# Shaping a nanobody against a Flavihumibacter dehydratase

A cysteine sits between two leucines near the end of a helix in our target, 3-hydroxyacyl-ACP dehydratase from Flavihumibacter. The site around it also takes in neighbouring loops and strands and an acidic C-terminal tail.

Target sequence: MLINDFCTVQNLDNQPGSIKAALHWNSHHAIFEGHFPGQPVVPGVCMLQITKELMELCLARKIALRESGQMKFLQFIDPRITPDVDILISFSQEENGLYTTSATLQKEKVIFFRFTGVFSALQTDEGEI

Starting nanobody (VHH): DVQLQESGGGLVQAGGSLRLSCAASGSDGIFFAMGWWRQAPGKEREFVARIGRQGSPDLADSVKGRFTISIDSAENTLALQMNRLKPEDTAVYYCFARRFGRYWGQGTQVTVSS

The two are predicted to dock like this:
């Protein structure tokens, strides 16, 4: 789980169909040693994973990505230059347990990551959530 | 630092009822979820019930229709109403809470006699 390890979550506003927060990078995390030596960059896969993890926490349920529409990595995030970013997640619950979702990571007017897709709810068992 | 304290356990005859409570202290924050797990002697810990802020309660199949989970958000107090208790419900019941970390209570004994 990347939340509380790779980053921390601040200023969480958790409303029906809307999640807003600030992410603070752990700039000393081992991921940055491998990605990349001398120039730390938040991996794009971590941005999607954090989006999923934050949704799972707020829904109190495991989810899986079923469909991706837009997935754009628009600018690199160096945690030393941009130590915090805002995450904005909007979703609507469809029939059959699907969540039509859009998400951005941004700071002021700069957008780093833009995602649209569909998640499905999974059965949650022991040790999950 | 979060602390969870269970209460309401005890001895009850089969077919009877108990209400467990769990009080959270040491945090002003709201939990993403709270729930109950149980462990019988010599068995693995098992899920009983969970309630989140944005979702319906989730209950194990073995307790659906008999147990009801609820939360009083004003007091950060979790409750488990246990009806039509069976001897196989005998266990130590643990309160669980989820913020960014996971927190467990010390447990309360429930014993159902036949």
């Amino acid at each position: 789980m990347l939340i509380n390890d790779f980053c921390t979550v601040q200023n969480l506003d958790n409303q029906p169909g809307s999640i807003k927060a600030a992410l603070h990078w752990n700039s000393h995390h081992a991921i940055f040693e491998g990605h990349f030596p001398g120039q730390p960059v938040v991996p794009g896969v971590c941005m999607l994973q954090i989006t999923k993890e934050l949704m799972e926490l707020c829904l109190a349920r495991k989810i899986a990505l079923r469909e991706s529409g837009q997935m754009k990595f628009l600018q690199f995030i160096d945690p030393r230059i941009t130590p915090d970013v805002d995450i904005l997640i909007s979703f609507s619950q469809e029939e059959n347990g699907l969540y039509t979702t859009s998400a951005t990571l941004q700071k002021e007017k700069v957008i780093f990551f833009r995602f649209t897709g569909v998640f499905s709810a999974l059965q949650t068992d022991e040790g999950e959530i | 630092d979060v602390q969870l304290q269970e209460s309401g356990g005890g001895l009850v005859q089969a077919g009877g009822s108990l209400r467990l409570s769990c009080a959270a202290s040491g945090s002003d924050g709201i939990f993403f979820a709270m729930g109950w797990w149980r462990q019988a002697p010599g068995k693995e810990r098992e899920f009983v019930a969970r309630i989140g802020r944005q979702g319906s309660p989730d209950l194990a199949d073995s307790v659906k229709g008999r147990f009801t989970i609820s939360i009083d958000s004003a007091e950060n107090t979790l409750a488990l109403q246990m009806n039509r208790l069976k001897p196989e419900d005998t266990a130590v019941y643990y309160c669980f809470a989820r913020r960014f970390g996971r927190y467990w209570g010390q447990g309360t004994q429930v014993t159902v006699s036949s």

Every structure and outcome here comes from computation, not measurement. Numbering runs sequentially along each chain, not by an antibody scheme. All swaps are in the binder, and each step is compared with the best design so far, initially a nanobody with no reliable modelled pose.

## Step 1: Arg98 to Gly and Gly101 to Ser

Q: Is the predicted effect of Arg98 to Gly plus Gly101 to Ser on affinity positive, negative or null?

A: Negative. These swaps remove a positive charge from CDR3 and shift its flexibility. Neither version docks convincingly, so contacts cannot explain the decline. Both are dropped.

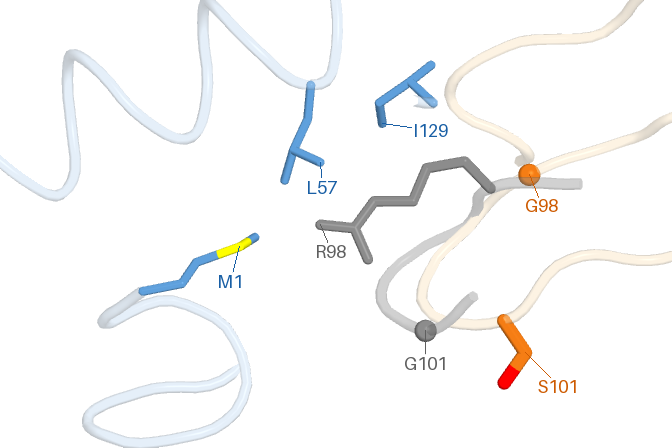
Arg98 to Gly and Gly101 to Ser near target Met1, Leu57 and Ile129, with old side chains gray, new ones orange and target residues blue. In every panel, a dashed line is a polar contact in that particular model; only those that persist from model to model count as bonds in the text.

## Step 2: Ser56 to Tyr

Q: Is the nanobody predicted to bind better with Ser56 to Tyr?

A: No, worse. CDR2 gains a large aromatic ring, but the pose remains uncertain, leaving the reason unclear. Ser56 stays.

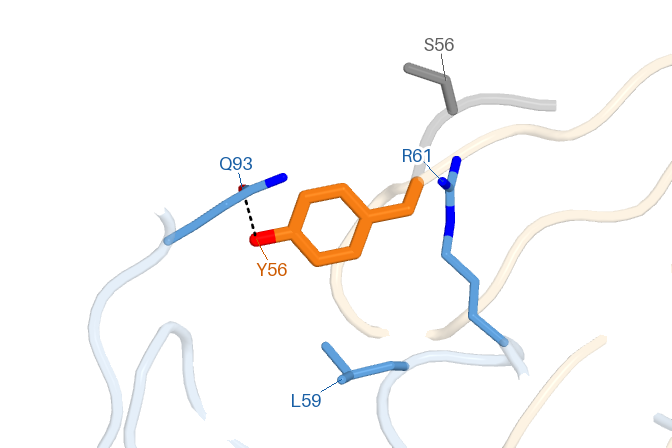
Ser56 to Tyr near target Leu59, Arg61 and Gln93.

## Step 3: Arg99 to Phe

Q: Does Arg99 to Phe leave predicted binding intact?

A: Yes, and it improves it. A credible pose emerges, although Phe99 makes no lasting contact with the target. The benefit may be indirect, perhaps through the shape of CDR3. We keep it.

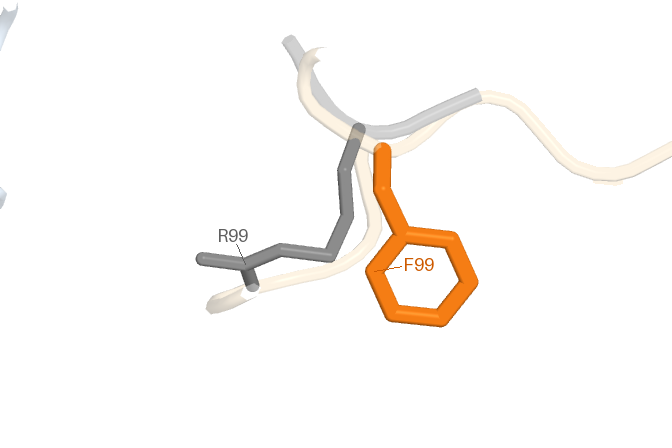
Arg99 to Phe, with no target residue close enough to draw.

## Step 4: Gly52 to Ile and Phe100 to Asn

Q: If the binder carried Gly52 to Ile and Phe100 to Asn, would its modelled binding get stronger?

A: No, it would weaken sharply. Beforehand, Phe100 in CDR3 rests against target Ile3, Asn4, Val9 and Leu57, while Gly52 in CDR2 grazes target Ala60. Afterwards there is no trustworthy pose. Polar asparagine may suit that mostly greasy patch poorly, or isoleucine may crowd CDR2. Both are dropped.

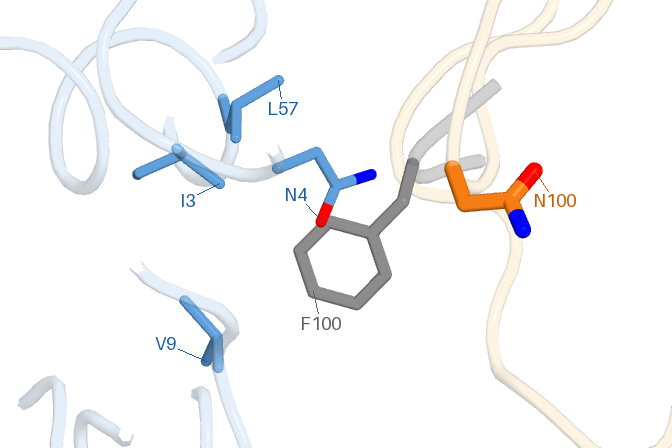
Phe100 to Asn, laid onto the earlier pose, beside target Ile3, Asn4, Val9 and Leu57.

## Step 5: Phe31 to Leu and Arg102 to Lys

Q: Should I expect Phe31 to Leu with Arg102 to Lys to boost binding?

A: Yes, a boost is predicted. Position 31 in CDR1 has no consistent target contact either way. In CDR3, Arg102's hydrogen bond to the backbone of target Ile129 gives way to Lys102 brushing Glu128.

The new contacts lie elsewhere: binder Ile30, Arg50 and Arg53 meet target Val9, Ala60 and Leu12, respectively. That suggests a subtle reseating, attributable to neither swap alone. Both carry forward.

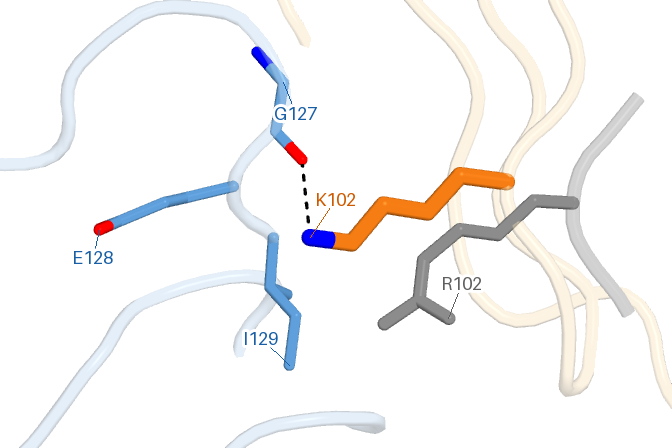
Arg102 to Lys beside target Gly127, Glu128 and Ile129.

## Step 6: Gln54 to Ser and Asp58 to Gln

Q: What is the computed effect of Gln54 to Ser and Asp58 to Gln on affinity?

A: Negative. Gln54 in CDR2 hydrogen-bonds to target Asn14 and the backbone of Gln15, Gly17 and Ser18, and lies against Ile19, Cys58, Leu59 and Phe91. The shorter serine only skims Cys58.

Binder Asp58 forms a salt bridge with target Arg61, whereas neutral glutamine merely leans on it. Either loss could explain the decline, and neither swap stays.

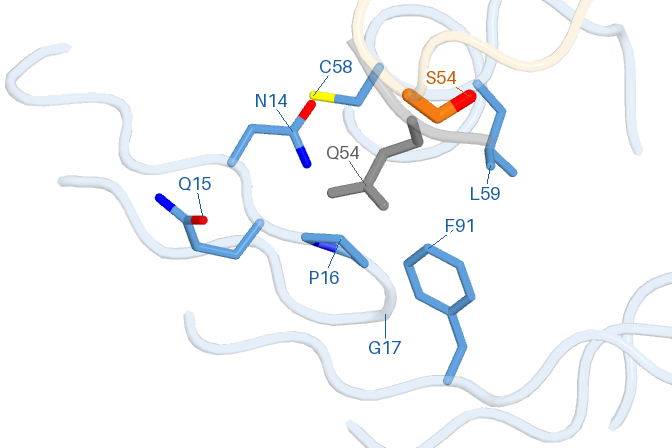
Gln54 to Ser among target Asn14, Gln15, Pro16, Gly17, Cys58, Leu59 and Phe91.

## Step 7: Phe96 to Asn

Q: Does the binder hold the modelled target better with Phe96 to Asn?

A: No, about the same. Phe96 in CDR3 makes only glancing contact with target Glu128, and asparagine makes none that persists. There is apparently little to lose. Phe96 remains.

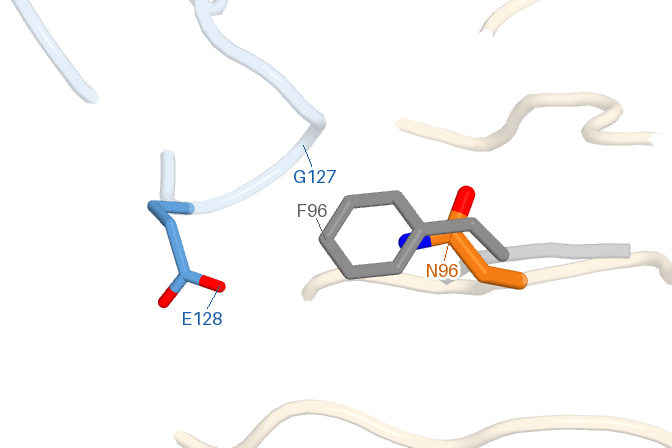
Phe96 to Asn near target Gly127 and Glu128.

## Step 8: Arg53 to Val

Q: Does predicted binding survive Arg53 to Val?

A: Yes, essentially untouched. Arg53 in CDR2 lies against target Leu12, Asn14 and Cys58, with a backbone hydrogen bond to Cys58. Valine gives up these contacts, but binder Phe100 picks up target Leu57, which may partly compensate. The swap is not adopted here.

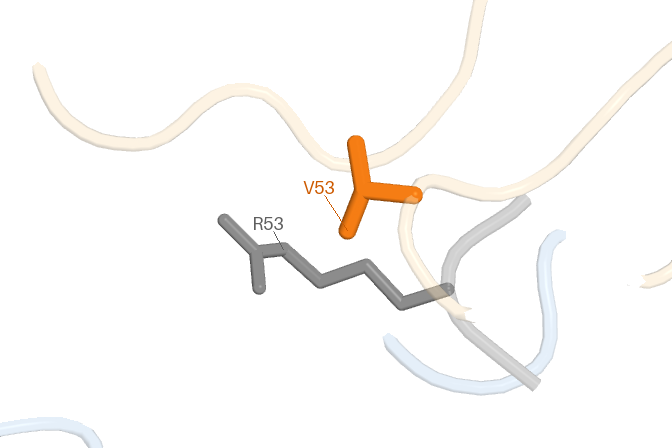
Arg53 to Val, with the old binder laid onto the new pose and no target residue close enough to draw.

## Step 9: Phe32 to Leu

Q: With Phe32 to Leu, would computed binding get stronger?

A: No, it would become far weaker. Phe32 in CDR1 presses against Leu57 and Cys58 on the target helix, and with leucine the binder has no dependable pose. Leucine is hydrophobic too, so the ring's size and flat shape probably matter. Phe32 stays.

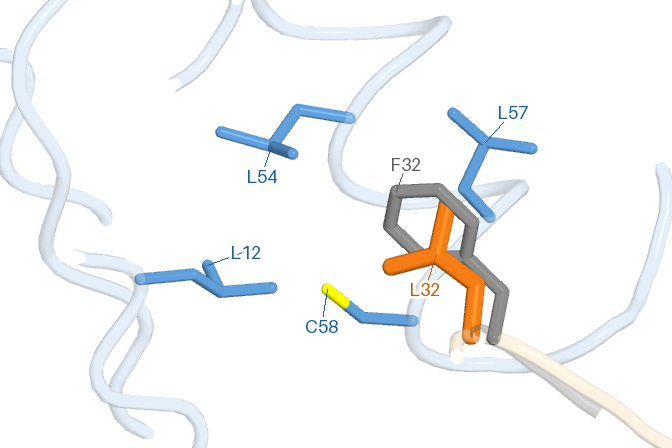
Phe32 to Leu beside target Leu12, Leu54, Leu57 and Cys58.

## Step 10: Gly52 to Ala

Q: Should I expect a boost in binding from Gly52 to Ala?

A: No, expect no change. Glycine lightly touches target Cys58 and Ala60, and alanine adds an equally faint contact with Leu59. A methyl group seems to fit without contributing much. The best design so far stands.

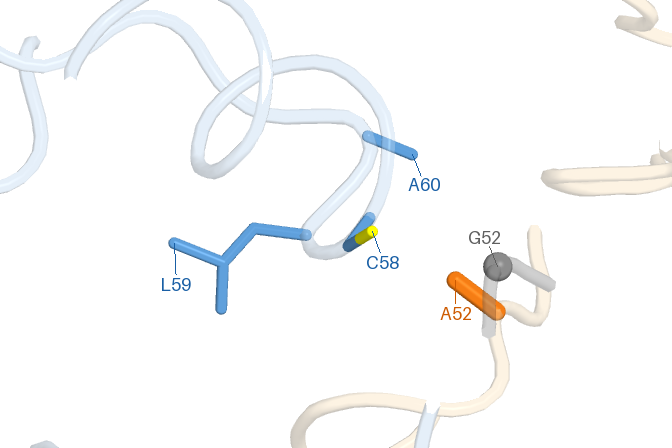
Gly52 to Ala beside target Cys58, Leu59 and Ala60.

## Step 11: Gly52 to Ala and Ser56 to Tyr

Q: Is the modelled effect of combining Gly52 to Ala with Ser56 to Tyr positive, negative or null?

A: Positive. Where Gly52 grazes target Cys58 and Ala60, and Ser56 grazes Arg61, both replacements settle against hydrophobic Leu59. Binder Arg50 and Arg98 also reach target Ile129, although Arg53 loses contacts.

Alanine alone is neutral, so tyrosine probably contributes, possibly with alanine's help. Its poor showing in step 2 comes in a binder with no settled pose, suggesting that context matters. We keep both.

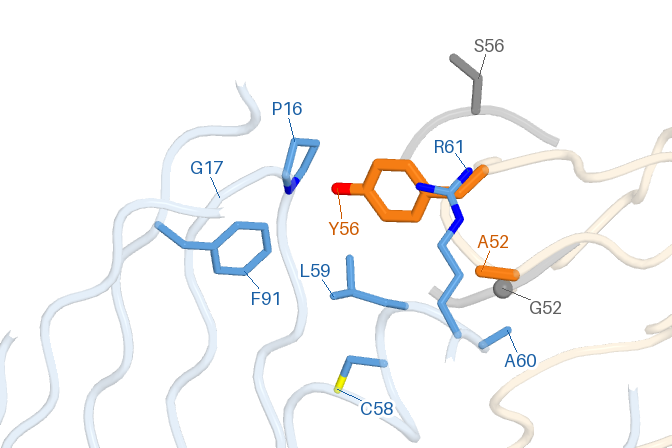
Ser56 to Tyr and Gly52 to Ala among target Pro16, Gly17, Cys58, Leu59, Ala60, Arg61 and Phe91.

## Step 12: Ala52 to Met and Asp58 to Glu

Q: Is binding predicted to be better with Ala52 to Met and Asp58 to Glu?

A: No, much worse. Ala52 sits against target Leu59 and Asp58 pairs with Arg61, but the variant no longer docks reliably. Glutamate retains the charge, so crowding by methionine is a tempting explanation, echoing isoleucine in step 4. The longer acid could also be responsible. Both are dropped.

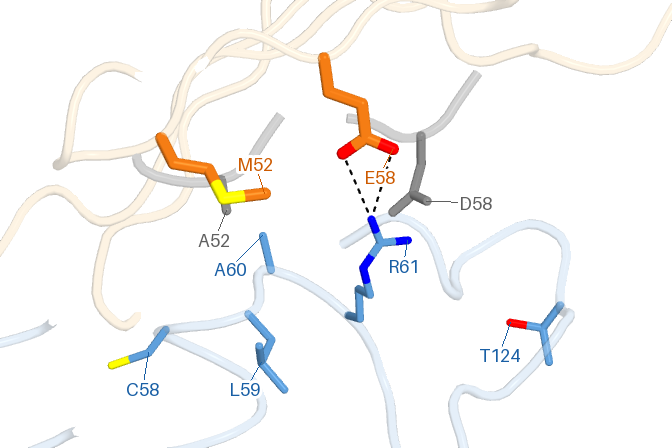
Ala52 to Met and Asp58 to Glu near target Cys58, Leu59, Ala60, Arg61 and Thr124.

## Step 13: Ile30 to Pro and Arg53 to Val

Q: Do Ile30 to Pro and Arg53 to Val leave modelled binding intact?

A: Yes, and they improve it. Proline in CDR1 rests on target Leu12 as isoleucine does, and position 53 has no stable target contact either way. Elsewhere, binder Phe47 meets target Glu126, Arg50 hydrogen-bonds to Asp125's backbone, and Gln54 settles against Gln15.

Proline may stiffen the loop helpfully, but it is never tested alone. Both carry forward.

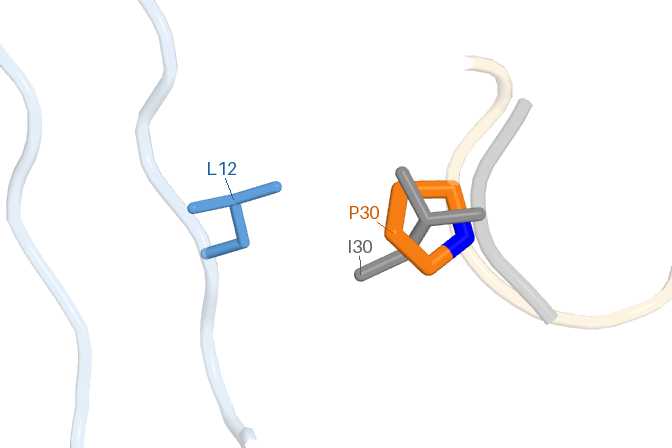
Ile30 to Pro beside target Leu12.

## Step 14: Phe96 to Pro

Q: If the binder carried Phe96 to Pro, would predicted binding strengthen?

A: No, it would stay about the same. Phenylalanine lies against target Glu128, and proline against Ile129. Binder Arg50 trades its hydrogen bond to Asp125's backbone for one to Ile129's, suggesting that the tail can rearrange at little cost. Phe96 stays.

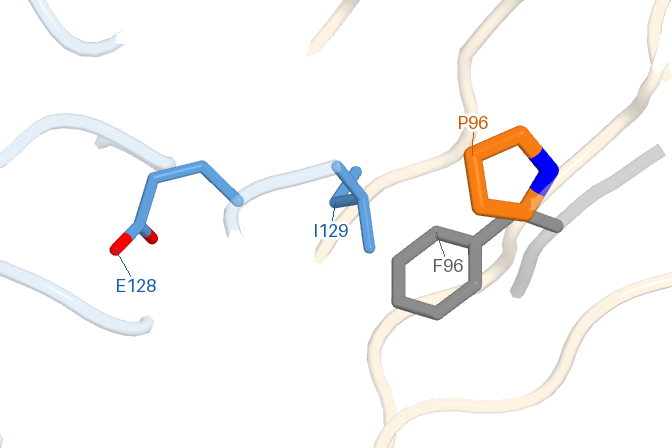
Phe96 to Pro beside target Glu128 and Ile129.

## Step 15: Phe32 to Asn and Phe100 to Ala

Q: Should I expect Phe32 to Asn with Phe100 to Ala to boost binding?

A: No, expect a steep decline. Phe32 covers target Leu12, Leu57 and Cys58, while Phe100 covers Ile3, Asn4, Val9 and Leu57. Smaller side chains presumably leave this hydrophobic surface unfilled, and no convincing pose remains. The swaps cannot be judged separately, and both are dropped.

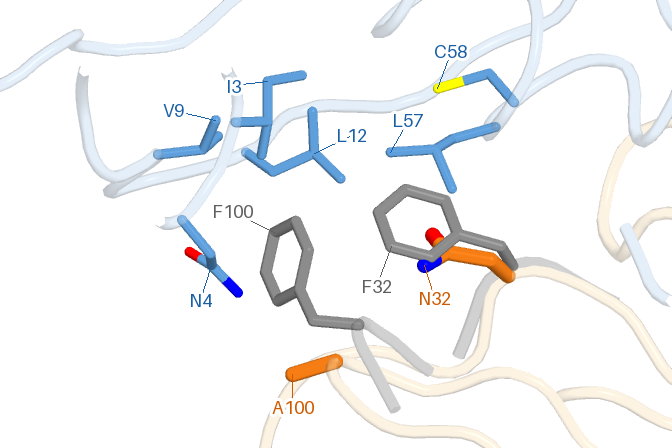
Phe32 to Asn and Phe100 to Ala, laid onto the earlier pose, near target Ile3, Asn4, Val9, Leu12, Leu57 and Cys58.

## The best design

The step 13 design is the best overall, with a confidently modelled interface and far better predicted binding than the start. It carries Pro30, Leu31, Ala52, Val53, Tyr56, Phe99 and Lys102.

Its sequence: DVQLQESGGGLVQAGGSLRLSCAASGSDGPLFAMGWWRQAPGKEREFVARIAVQGYPDLADSVKGRFTISIDSAENTLALQMNRLKPEDTAVYYCFARFFGKYWGQGTQVTVSS

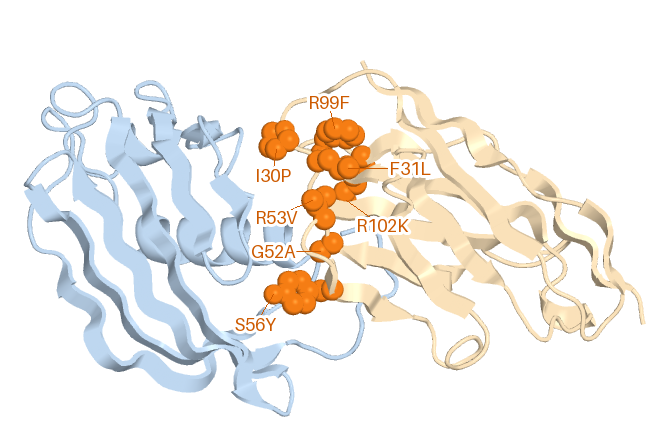
The final complex, with the target pale blue, the binder pale orange and side chains that differ from the start as orange spheres.

## What this target wants

The predictions favor aromatic rings at binder positions 32 and 100, covering the hydrophobic surface around target Leu57. The evidence is cleanest for Phe32, since Phe100 only changes alongside other swaps.

In CDR2, they favor small Ala52 with aromatic Tyr56 against target Leu59, a long polar Gln54 reaching the loop after Asn14, and acidic Asp58 facing Arg61. Binder Arg50 and framework residues Trp37, Phe47 and Trp104 hold the target's tail through hydrogen bonds and packing, though none is varied here.

Positions 53 and 96 look tolerant, while Phe99 appears to help without steady contact. The modelled outcomes argue against shrinking the rings at 32 and 100, putting bulk at 52, or giving up Gln54 and Asp58 together.